# Shaping a minibinder against an NADH-quinone oxidoreductase

The target was an NADH-quinone oxidoreductase sequence from Bacteroidota, possibly a single domain of the protein.

Target sequence: MTNDVLKIKLAELLPAATFEEGTEWITIQLSPQDFSTSMQLLYRDDLLSMNYLFCLTCVDWKTHLTMVYHLTSTTHRCPLVIKVKLENTKPEIETVSHFWKTAIFHEREVYEMFGVNFLNHPDLRLLILPDGWEGKNPMRKDFEDPVNMIKL

Starting 66-residue minibinder: SEFEEEKELLERMIREIAEENGTSPEAVVRKYLRINRKIYERADDPEKEQVALMIDVLEELLEELQ

A model of the two together, with the target as the first chain:
Amino acid sequence: MTNDVLKIKLAELLPAATFEEGTEWITIQLSPQDFSTSMQLLYRDDLLSMNYLFCLTCVDWKTHLTMVYHLTSTTHRCPLVIKVKLENTKPEIETVSHFWKTAIFHEREVYEMFGVNFLNHPDLRLLILPDGWEGKNPMRKDFEDPVNMIKL
Amino acid sequence: SEFEEEKELLERMIREIAEENGTSPEAVVRKYLRINRKIYERADDPEKEQVALMIDVLEELLEELQ
Repeated sequence: MTNDVLKIKLAELLPAATFEEGTEWITIQLSPQDFSTSMQLLYRDDLLSMNYLFCLTCVDWKTHLTMVYHLTSTTHRCPLVIKVKLENTKPEIETVSHFWKTAIFHEREVYEMFGVNFLNHPDLRLLILPDGWEGKNPMRKDFEDPVNMIKL
Repeated sequence: SEFEEEKELLERMIREIAEENGTSPEAVVRKYLRINRKIYERADDPEKEQVALMIDVLEELLEELQ
């Protein structure tokens, strides 16, 4: 599987996705409204074989959050990056942990660091942070806690 | 080899993540080591094999960054 072949297949499978230009690996943007259906299609497509979510991160741009999902196939190993913009007040998105079990802990980390609510997550709670840090979200740009600095 | 290919890819992704989040590549590696170790404790095959490879790659990257 090459990036050119992956791009052709993604354009057919996900016609509403927008491709980001100038990236080393194929990167698509999805709307929040299309996210859950699109991720299900990606998981179930036998030709794409996207069976491993290996990285998940969130970026705070001050005006919005961007979720970044990193998928690959354990057979063809061609990576796919999926980006979704979220509003920064009460951000929420559907869990993908029912498709990729690795997402269970990745989503908990994003929840605690950024305050993203992963809808229908089987066990959404703090992962690394101490008790009492619920809602503090130390990776957010508006975080102010001079007593407890967390370095990442 | 599968290990070396995975390591080269992951290092480039980690550096991009670190830049976007204003943190160090070492901090990103340590975060993903903690997460993947928790996943490994609960994983069943075949997922467990992929997570084990990821942990090995992350451990080698951490050594190189120190």

The target's site combined a strand surface (Tyr52, Phe54 through Val59, His70) with a helical patch (Thr102, Phe105, His106, Glu109), bordered by loops carrying Glu24, Trp25, Arg77 and Met139. The binder's first helix lay along the strands and Trp25, its second covered the helical patch, and its third reached Tyr52.

All structures and binding effects here were computed, not measured. In each round, a script made changes to the parent sequence, the best design up to that point.

## The charged rim and the strand surface

Round 1 tried Arg12Gln/Thr23Gln/Gln50Glu, which ranked far lower than the starting design. On helix 1, position 12 traded a salt bridge with target Glu24 for a hydrogen bond. On helix 3, Glu50 kept target Tyr52 but lost Thr74 and the hydrogen bond to Arg77, while Gln23, in a loop, only grazed target Met139. The whole binder also shifted, making blame hard to assign.

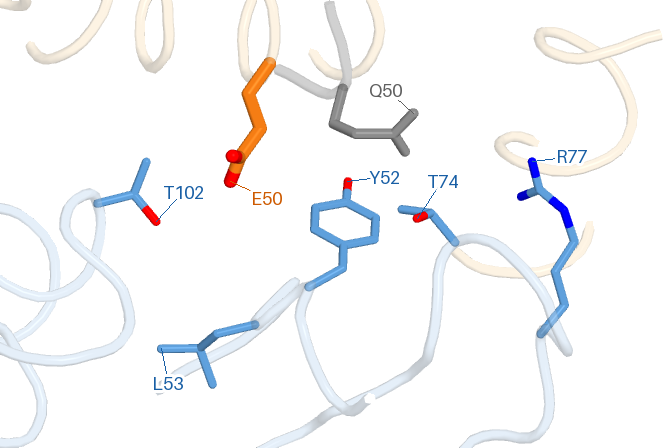
Gln50Glu near target Tyr52, Thr74 and Arg77, with the old side chain gray, the new one orange and target residues blue. These views use one predicted model apiece and draw its polar contacts as dashes; the description keeps to bonds found in a majority of the models.

With Arg12Glu/Met13Lys/Thr23Met in round 2, predicted affinity decreased sharply, and no reliable binding mode emerged. Arg12 had paired with target Glu24, where glutamate would bring like charges together. Met13 had nestled against target Trp25, Phe54 and His70, a costly place to bury lysine's charge. Either could have contributed.

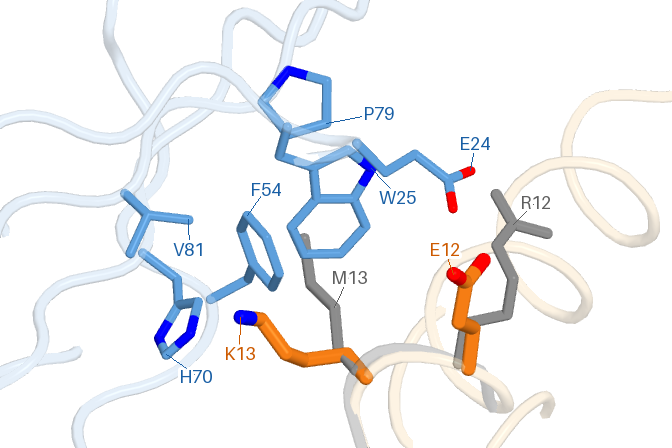
Met13Lys and Arg12Glu beside target Glu24, Trp25, Phe54 and His70.

Gln50His, alone in round 3, underperformed in silico. Histidine still touched target Tyr52 and Thr74, but the hydrogen bond to Arg77 disappeared. A rigid ring probably suited this polar edge less well than glutamine's flexible amide.

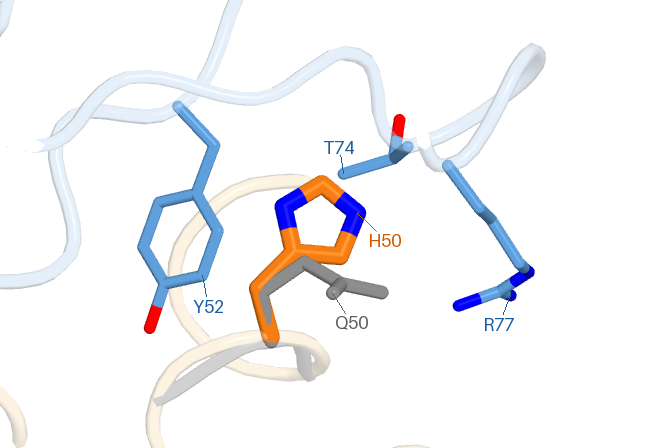
Gln50His with target Tyr52, Thr74 and Arg77.

Round 4 combined Ile17Val/Lys31Tyr/Gln50Lys and ranked much worse. The model could not place this binder with confidence, so only the old contacts offered clues. Valine shortened the side chain resting on target Thr57, tyrosine removed the charge paired with target Glu109, and Lys50 put a positive charge where glutamine had bonded to target Arg77.

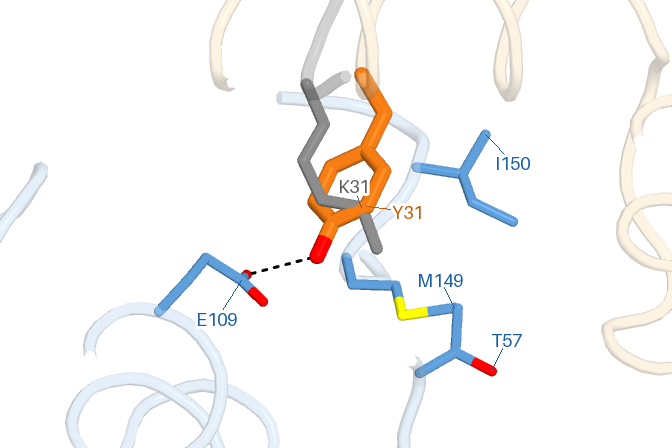
Lys31Tyr near target Thr57 and Glu109.

## The helical patch and its neighbors

Leu10Arg/Arg12Tyr/Glu47Lys underperformed by a wide margin in silico in round 5, again leaving the placement uncertain. Leu10 had brushed target Cys55, Arg12 had paired with target Glu24, and Glu47 had hydrogen-bonded to the backbone of target Thr102. Lysine cannot accept such a bond, though its share of the loss was unclear.

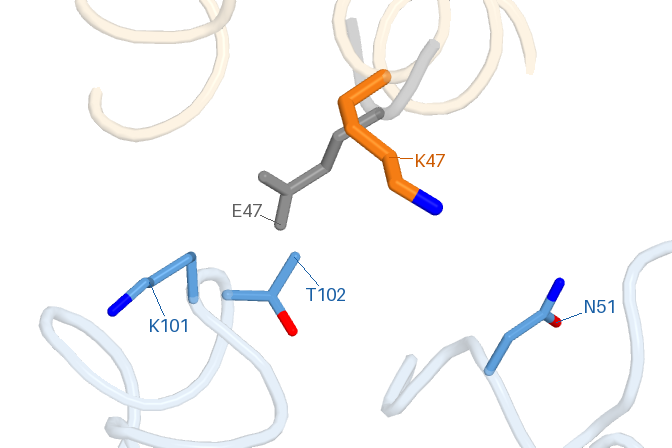
Glu47Lys, laid onto the earlier design's pose, near target Lys101 and Thr102.

Round 6 made the single change Ile35Leu, and predicted affinity decreased steeply. Ile35, on helix 2, had fitted against target Phe105, His106 and Glu109; leucine kept the aromatic neighbors but lost Glu109. These isomers are similarly hydrophobic, so the result suggested a need for isoleucine's shape, which branches closer to the backbone.

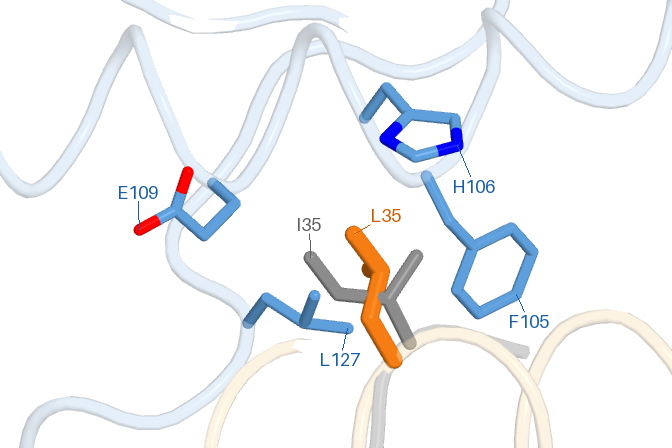
Ile35Leu against target Phe105, His106 and Glu109.

In round 7, Glu2Ala/Arg12Gln/Ala27Glu ranked lower. Ala2 gave up the salt bridge to target Arg77, Gln12 again reduced the Glu24 pairing to a hydrogen bond, and Glu27 made no lasting contact. Binder Met54 also slipped off target Phe54, so both charge pairing and packing may have suffered.

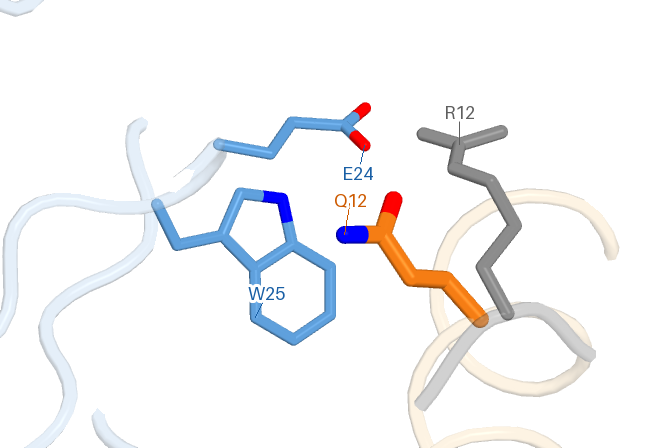
Arg12Gln beside target Glu24 and Trp25.

Glu20Ser/Lys31Arg/Gln50Glu ranked worse in round 8. Ser20 stayed on target Val59, and Arg31 kept the Glu109 salt bridge while reaching target Thr57 and Met139. However, Glu50 again lost target Thr74 and Arg77, and binder Met13 and Tyr32 lost Trp25 and Cys55, respectively. Those losses may have outweighed arginine's extra reach.

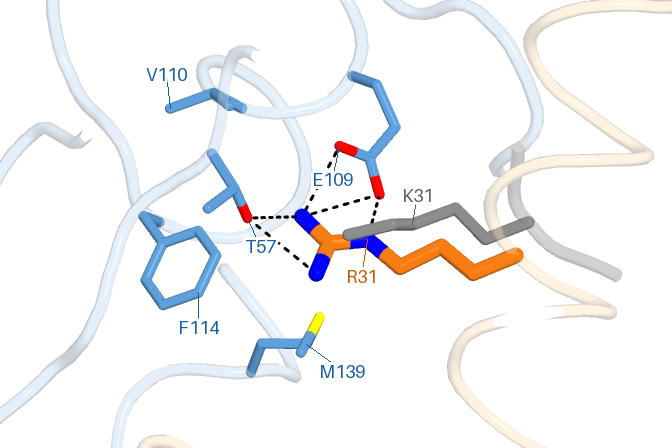
Lys31Arg among target Thr57, Glu109 and Met139.

## The hydrophobic center and its flanks

Round 9 tested Met13Leu, which outperformed the starting design in silico and became the parent sequence. Leucine kept target Trp25 and His70 and exchanged Phe54 for Cys55, while binder Arg12 drew away from Trp25. The contacts showed no obvious gain, but a compact, less flexible side chain may have settled into this hollow more easily.

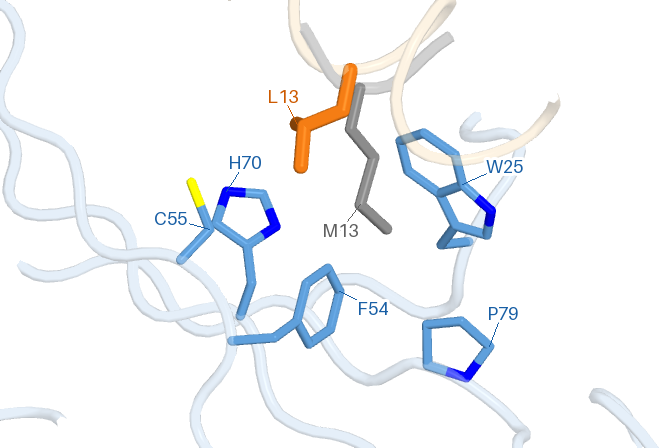
Met13Leu among target Trp25, Phe54, Cys55 and His70.

Tyr32Met/Lys38Tyr/Ile39Glu ranked far below the new parent sequence in round 10 and gave no dependable model of the complex. Tyr32 had touched target Cys55 and His106 and hydrogen-bonded to the Leu56 backbone, a bond methionine could not reproduce. Lys38 and Ile39 had both leaned on target Phe105, whose nonpolar ring was an unlikely partner for glutamate.

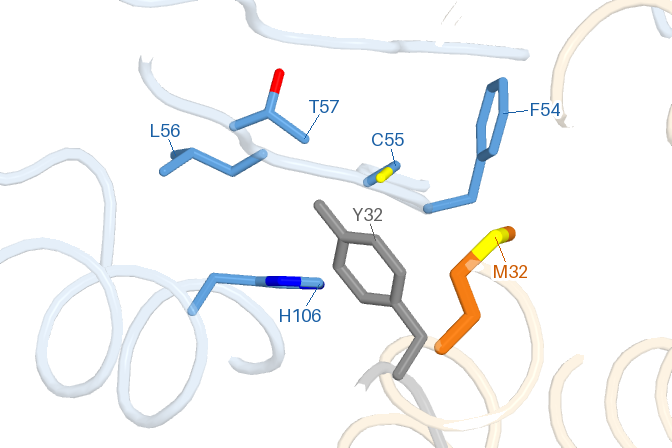
Tyr32Met near target Cys55, Leu56 and His106.

For Ile17Phe/Arg34His/Ile39Val in round 11, predicted affinity decreased greatly. Phe17 remained on target Thr57, His34 added Leu127 to its Ile128 contact, and Val39 still met target Thr102 and Phe105. With the old partners all retained, the contacts did not explain the drop.

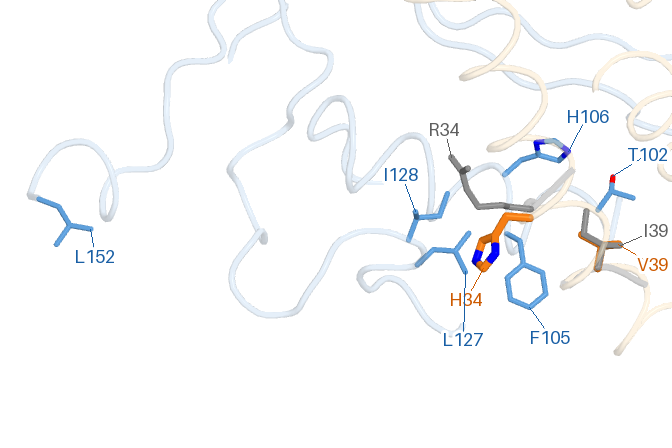
Ile39Val and Arg34His near target Thr102, Phe105, Leu127 and Ile128.

Round 12 introduced Glu6Met/Lys31Arg/Glu49Asp, which ranked higher and was carried forward as the parent sequence. On helix 1, Met6 exchanged a salt bridge with target Arg77 for packing against Phe54, which binder Leu10 also joined. Binder Glu5 took over the Arg77 pairing as Glu2 let go. Arg31 held target Glu109 and added Met139, while position 49 stayed off the interface. Better burial of Phe54 and arginine's reach were both plausible contributors, though neither was isolated here.

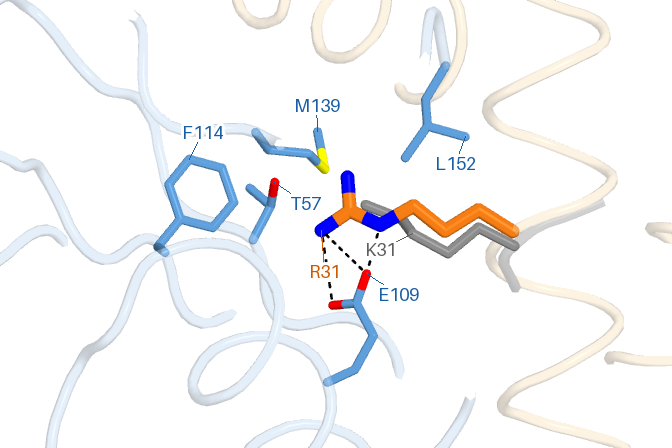
Lys31Arg with target Thr57, Glu109 and Met139.

Arg12Gln/Leu13Met/Tyr32Arg ranked much lower in round 13. Gln12 lost target Glu24, and Met13 regained Phe54. Arg32 preserved the bond to the target's Leu56 backbone and paired with Glu109, but no longer touched His106. Undoing the earlier leucine gain probably cost something, as may replacing an aromatic ring with a charge.

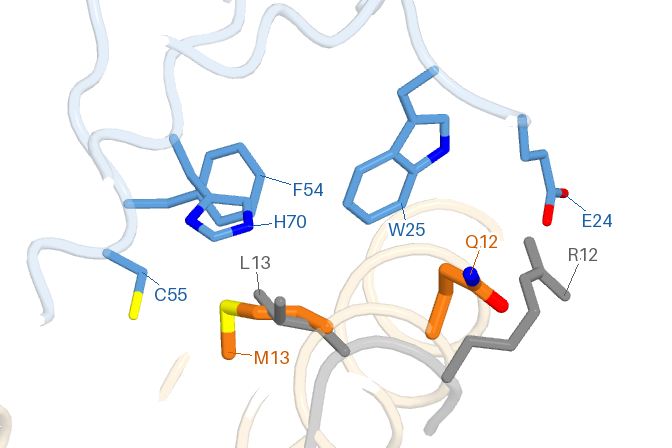
Leu13Met and Arg12Gln near target Glu24, Trp25, Phe54 and His70.

Round 14's Leu13Met/Arg15Lys/Ile35Leu underperformed heavily in silico. Position 15 stayed clear of the target, Met13 again added Phe54, and binder Asn21 lost target Cys58 and Met139. This time Leu35 retained all of isoleucine's partners, including Glu109. Still, single changes had already favored Leu13 and Ile35, suggesting that fit mattered more than the list of neighbors.

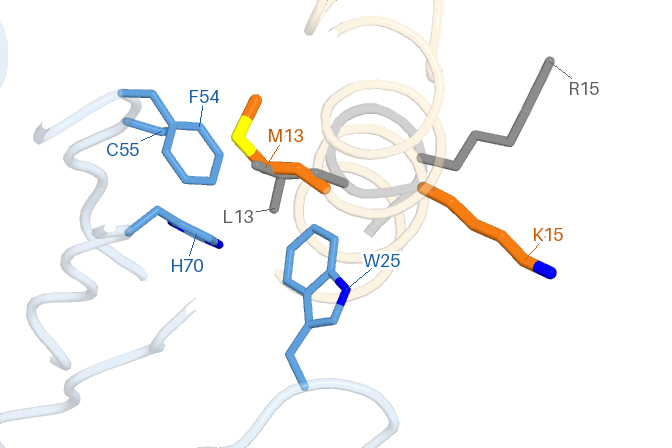
Leu13Met and Arg15Lys, with target Trp25, Phe54, Cys55 and His70.

## The edges of helix 1 and the connecting loop

Leu9Ile/Arg12Gln/Glu26Ile ranked about level in round 15, and the parent sequence stayed. Ile9 covered target Trp25, Phe54 and Pro79 as leucine had, and position 26 remained out of contact. Gln12 kept Trp25 but lost Glu24, suggesting that this salt bridge was dispensable, at least alongside these changes.

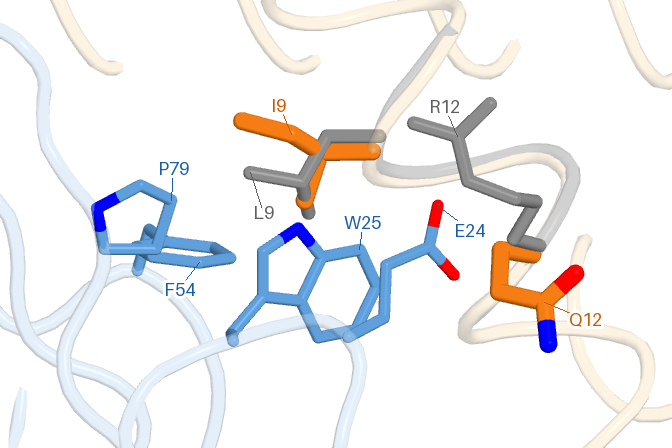
Leu9Ile and Arg12Gln near target Glu24, Trp25, Phe54 and Pro79.

Thr23Gln, by itself in round 16, left predicted affinity essentially unchanged and was not kept. Threonine had no steady partner, whereas glutamine reached target Met139 and hydrogen-bonded to the Leu152 backbone. Such an exposed bond may gain little over bonding with water.

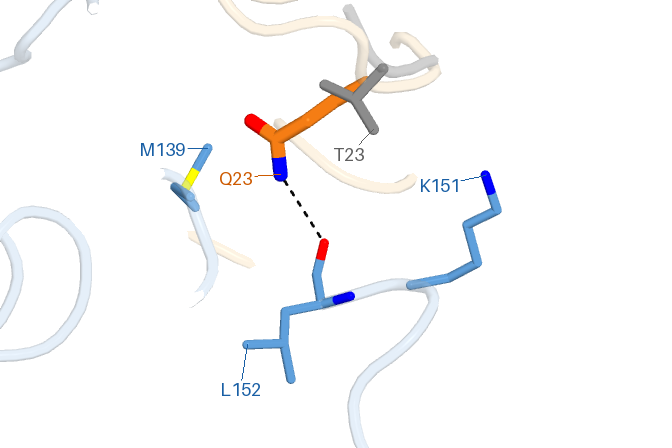
Thr23Gln beside target Met139 and Leu152.

Round 17 brought Ile17Leu/Glu20Val/Ala27Tyr, which ranked far worse. Leu17 stayed on target Thr57, Val20 added Trp61 to its Val59 contact, and Tyr27 skimmed Met139. Meanwhile, binder Leu10 left target Phe54, Leu13 left Trp25, and Asn21 lost its bond to the Cys58 backbone. The changes seemed to have unseated helix 1.

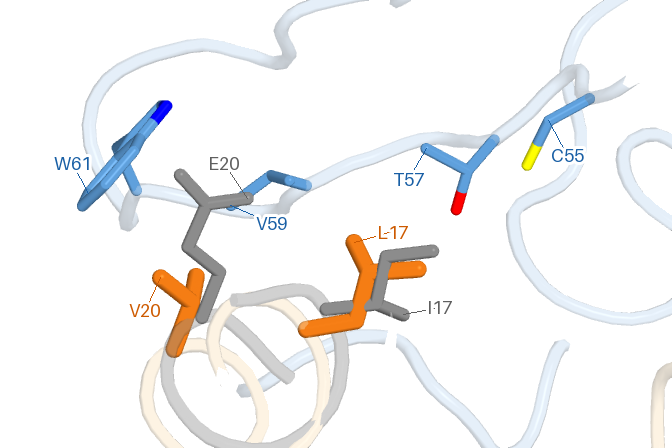
Glu20Val and Ile17Leu along target Thr57, Val59 and Trp61.

Predicted affinity decreased with Thr23Trp in round 18. Tryptophan reached target Phe114 from a previously unengaged position, but binder Asn21 lost its Cys58 bond, and both Asn21 and Arg31 lost target Met139. Unlike glutamine, the bulky ring appeared to displace its neighbors.

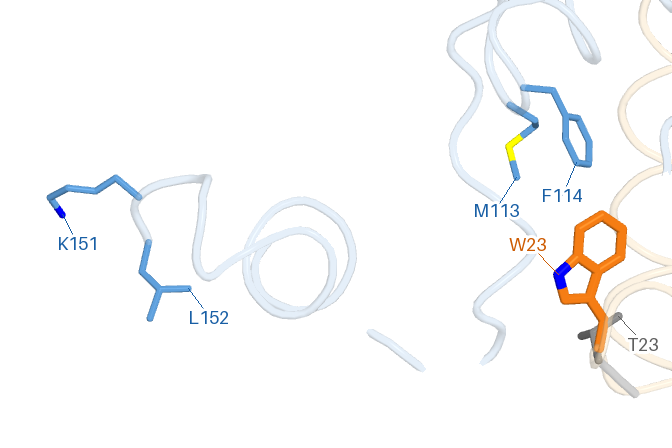
Thr23Trp near target Phe114 and Leu152.

Arg31Gln ranked lower in round 19. Glutamine hydrogen-bonded to target Glu109 but gave up the salt bridge and the contact with Met139. Arginine's charge, its length or both probably made the difference.

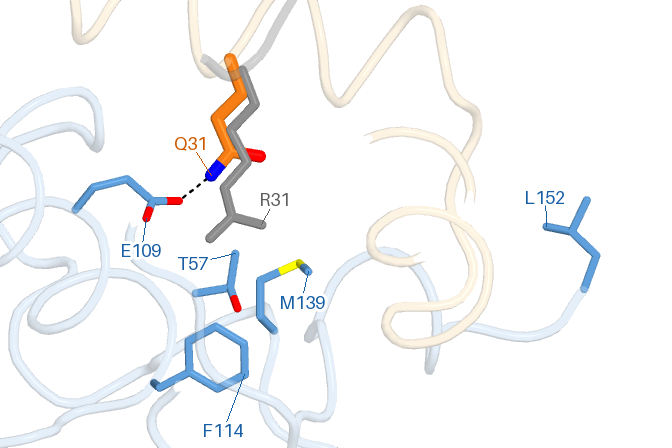
Arg31Gln with target Glu109 and Met139.

## The assembled interface

The best design came from round 12 and carried Glu6Met/Met13Leu/Lys31Arg/Glu49Asp relative to the start. It ranked far better than the starting design, and its interface was predicted with confidence.

Final sequence: SEFEEMKELLERLIREIAEENGTSPEAVVRRYLRINRKIYERADDPEKDQVALMIDVLEELLEELQ

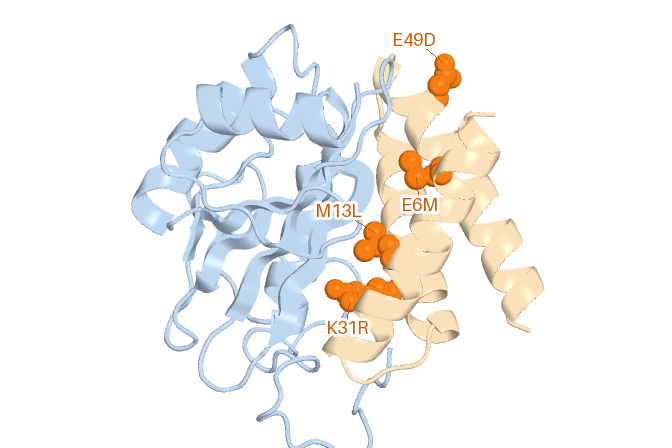
The whole final complex, with the target pale blue, the binder pale orange and side chains that differ from the start as orange spheres.

## What this target wants

On helix 1, the predictions favored a nonpolar face, with binder Met6, Leu9 and Leu10 covering target Phe54 and Leu13 set against target Trp25, Cys55 and His70. Leucine was preferred over methionine at 13, while position 9 appeared to accept isoleucine. Ile17 on target Thr57 and Asn21 bonded to the Cys58 backbone completed this face, although neither was tested alone.

On helix 2, they favored a long, positive side chain at 31 for target Glu109 and Met139, and specifically isoleucine at 35 against target Phe105 and His106. Binder Tyr32, bonded to the target's Leu56 backbone, and Ile39 on Phe105 also looked worth keeping, though they were only changed in combinations. On helix 3, every variant that replaced Gln50 beside target Tyr52 ranked lower.

The predictions argued against leucine at 35, histidine at 50, a neutral amide at 31 and a bulky ring at 23, and more tentatively against charges at 13 and 39. Extra contacts at the rim earned little, and the favored designs kept the central side chains closely fitted to the target.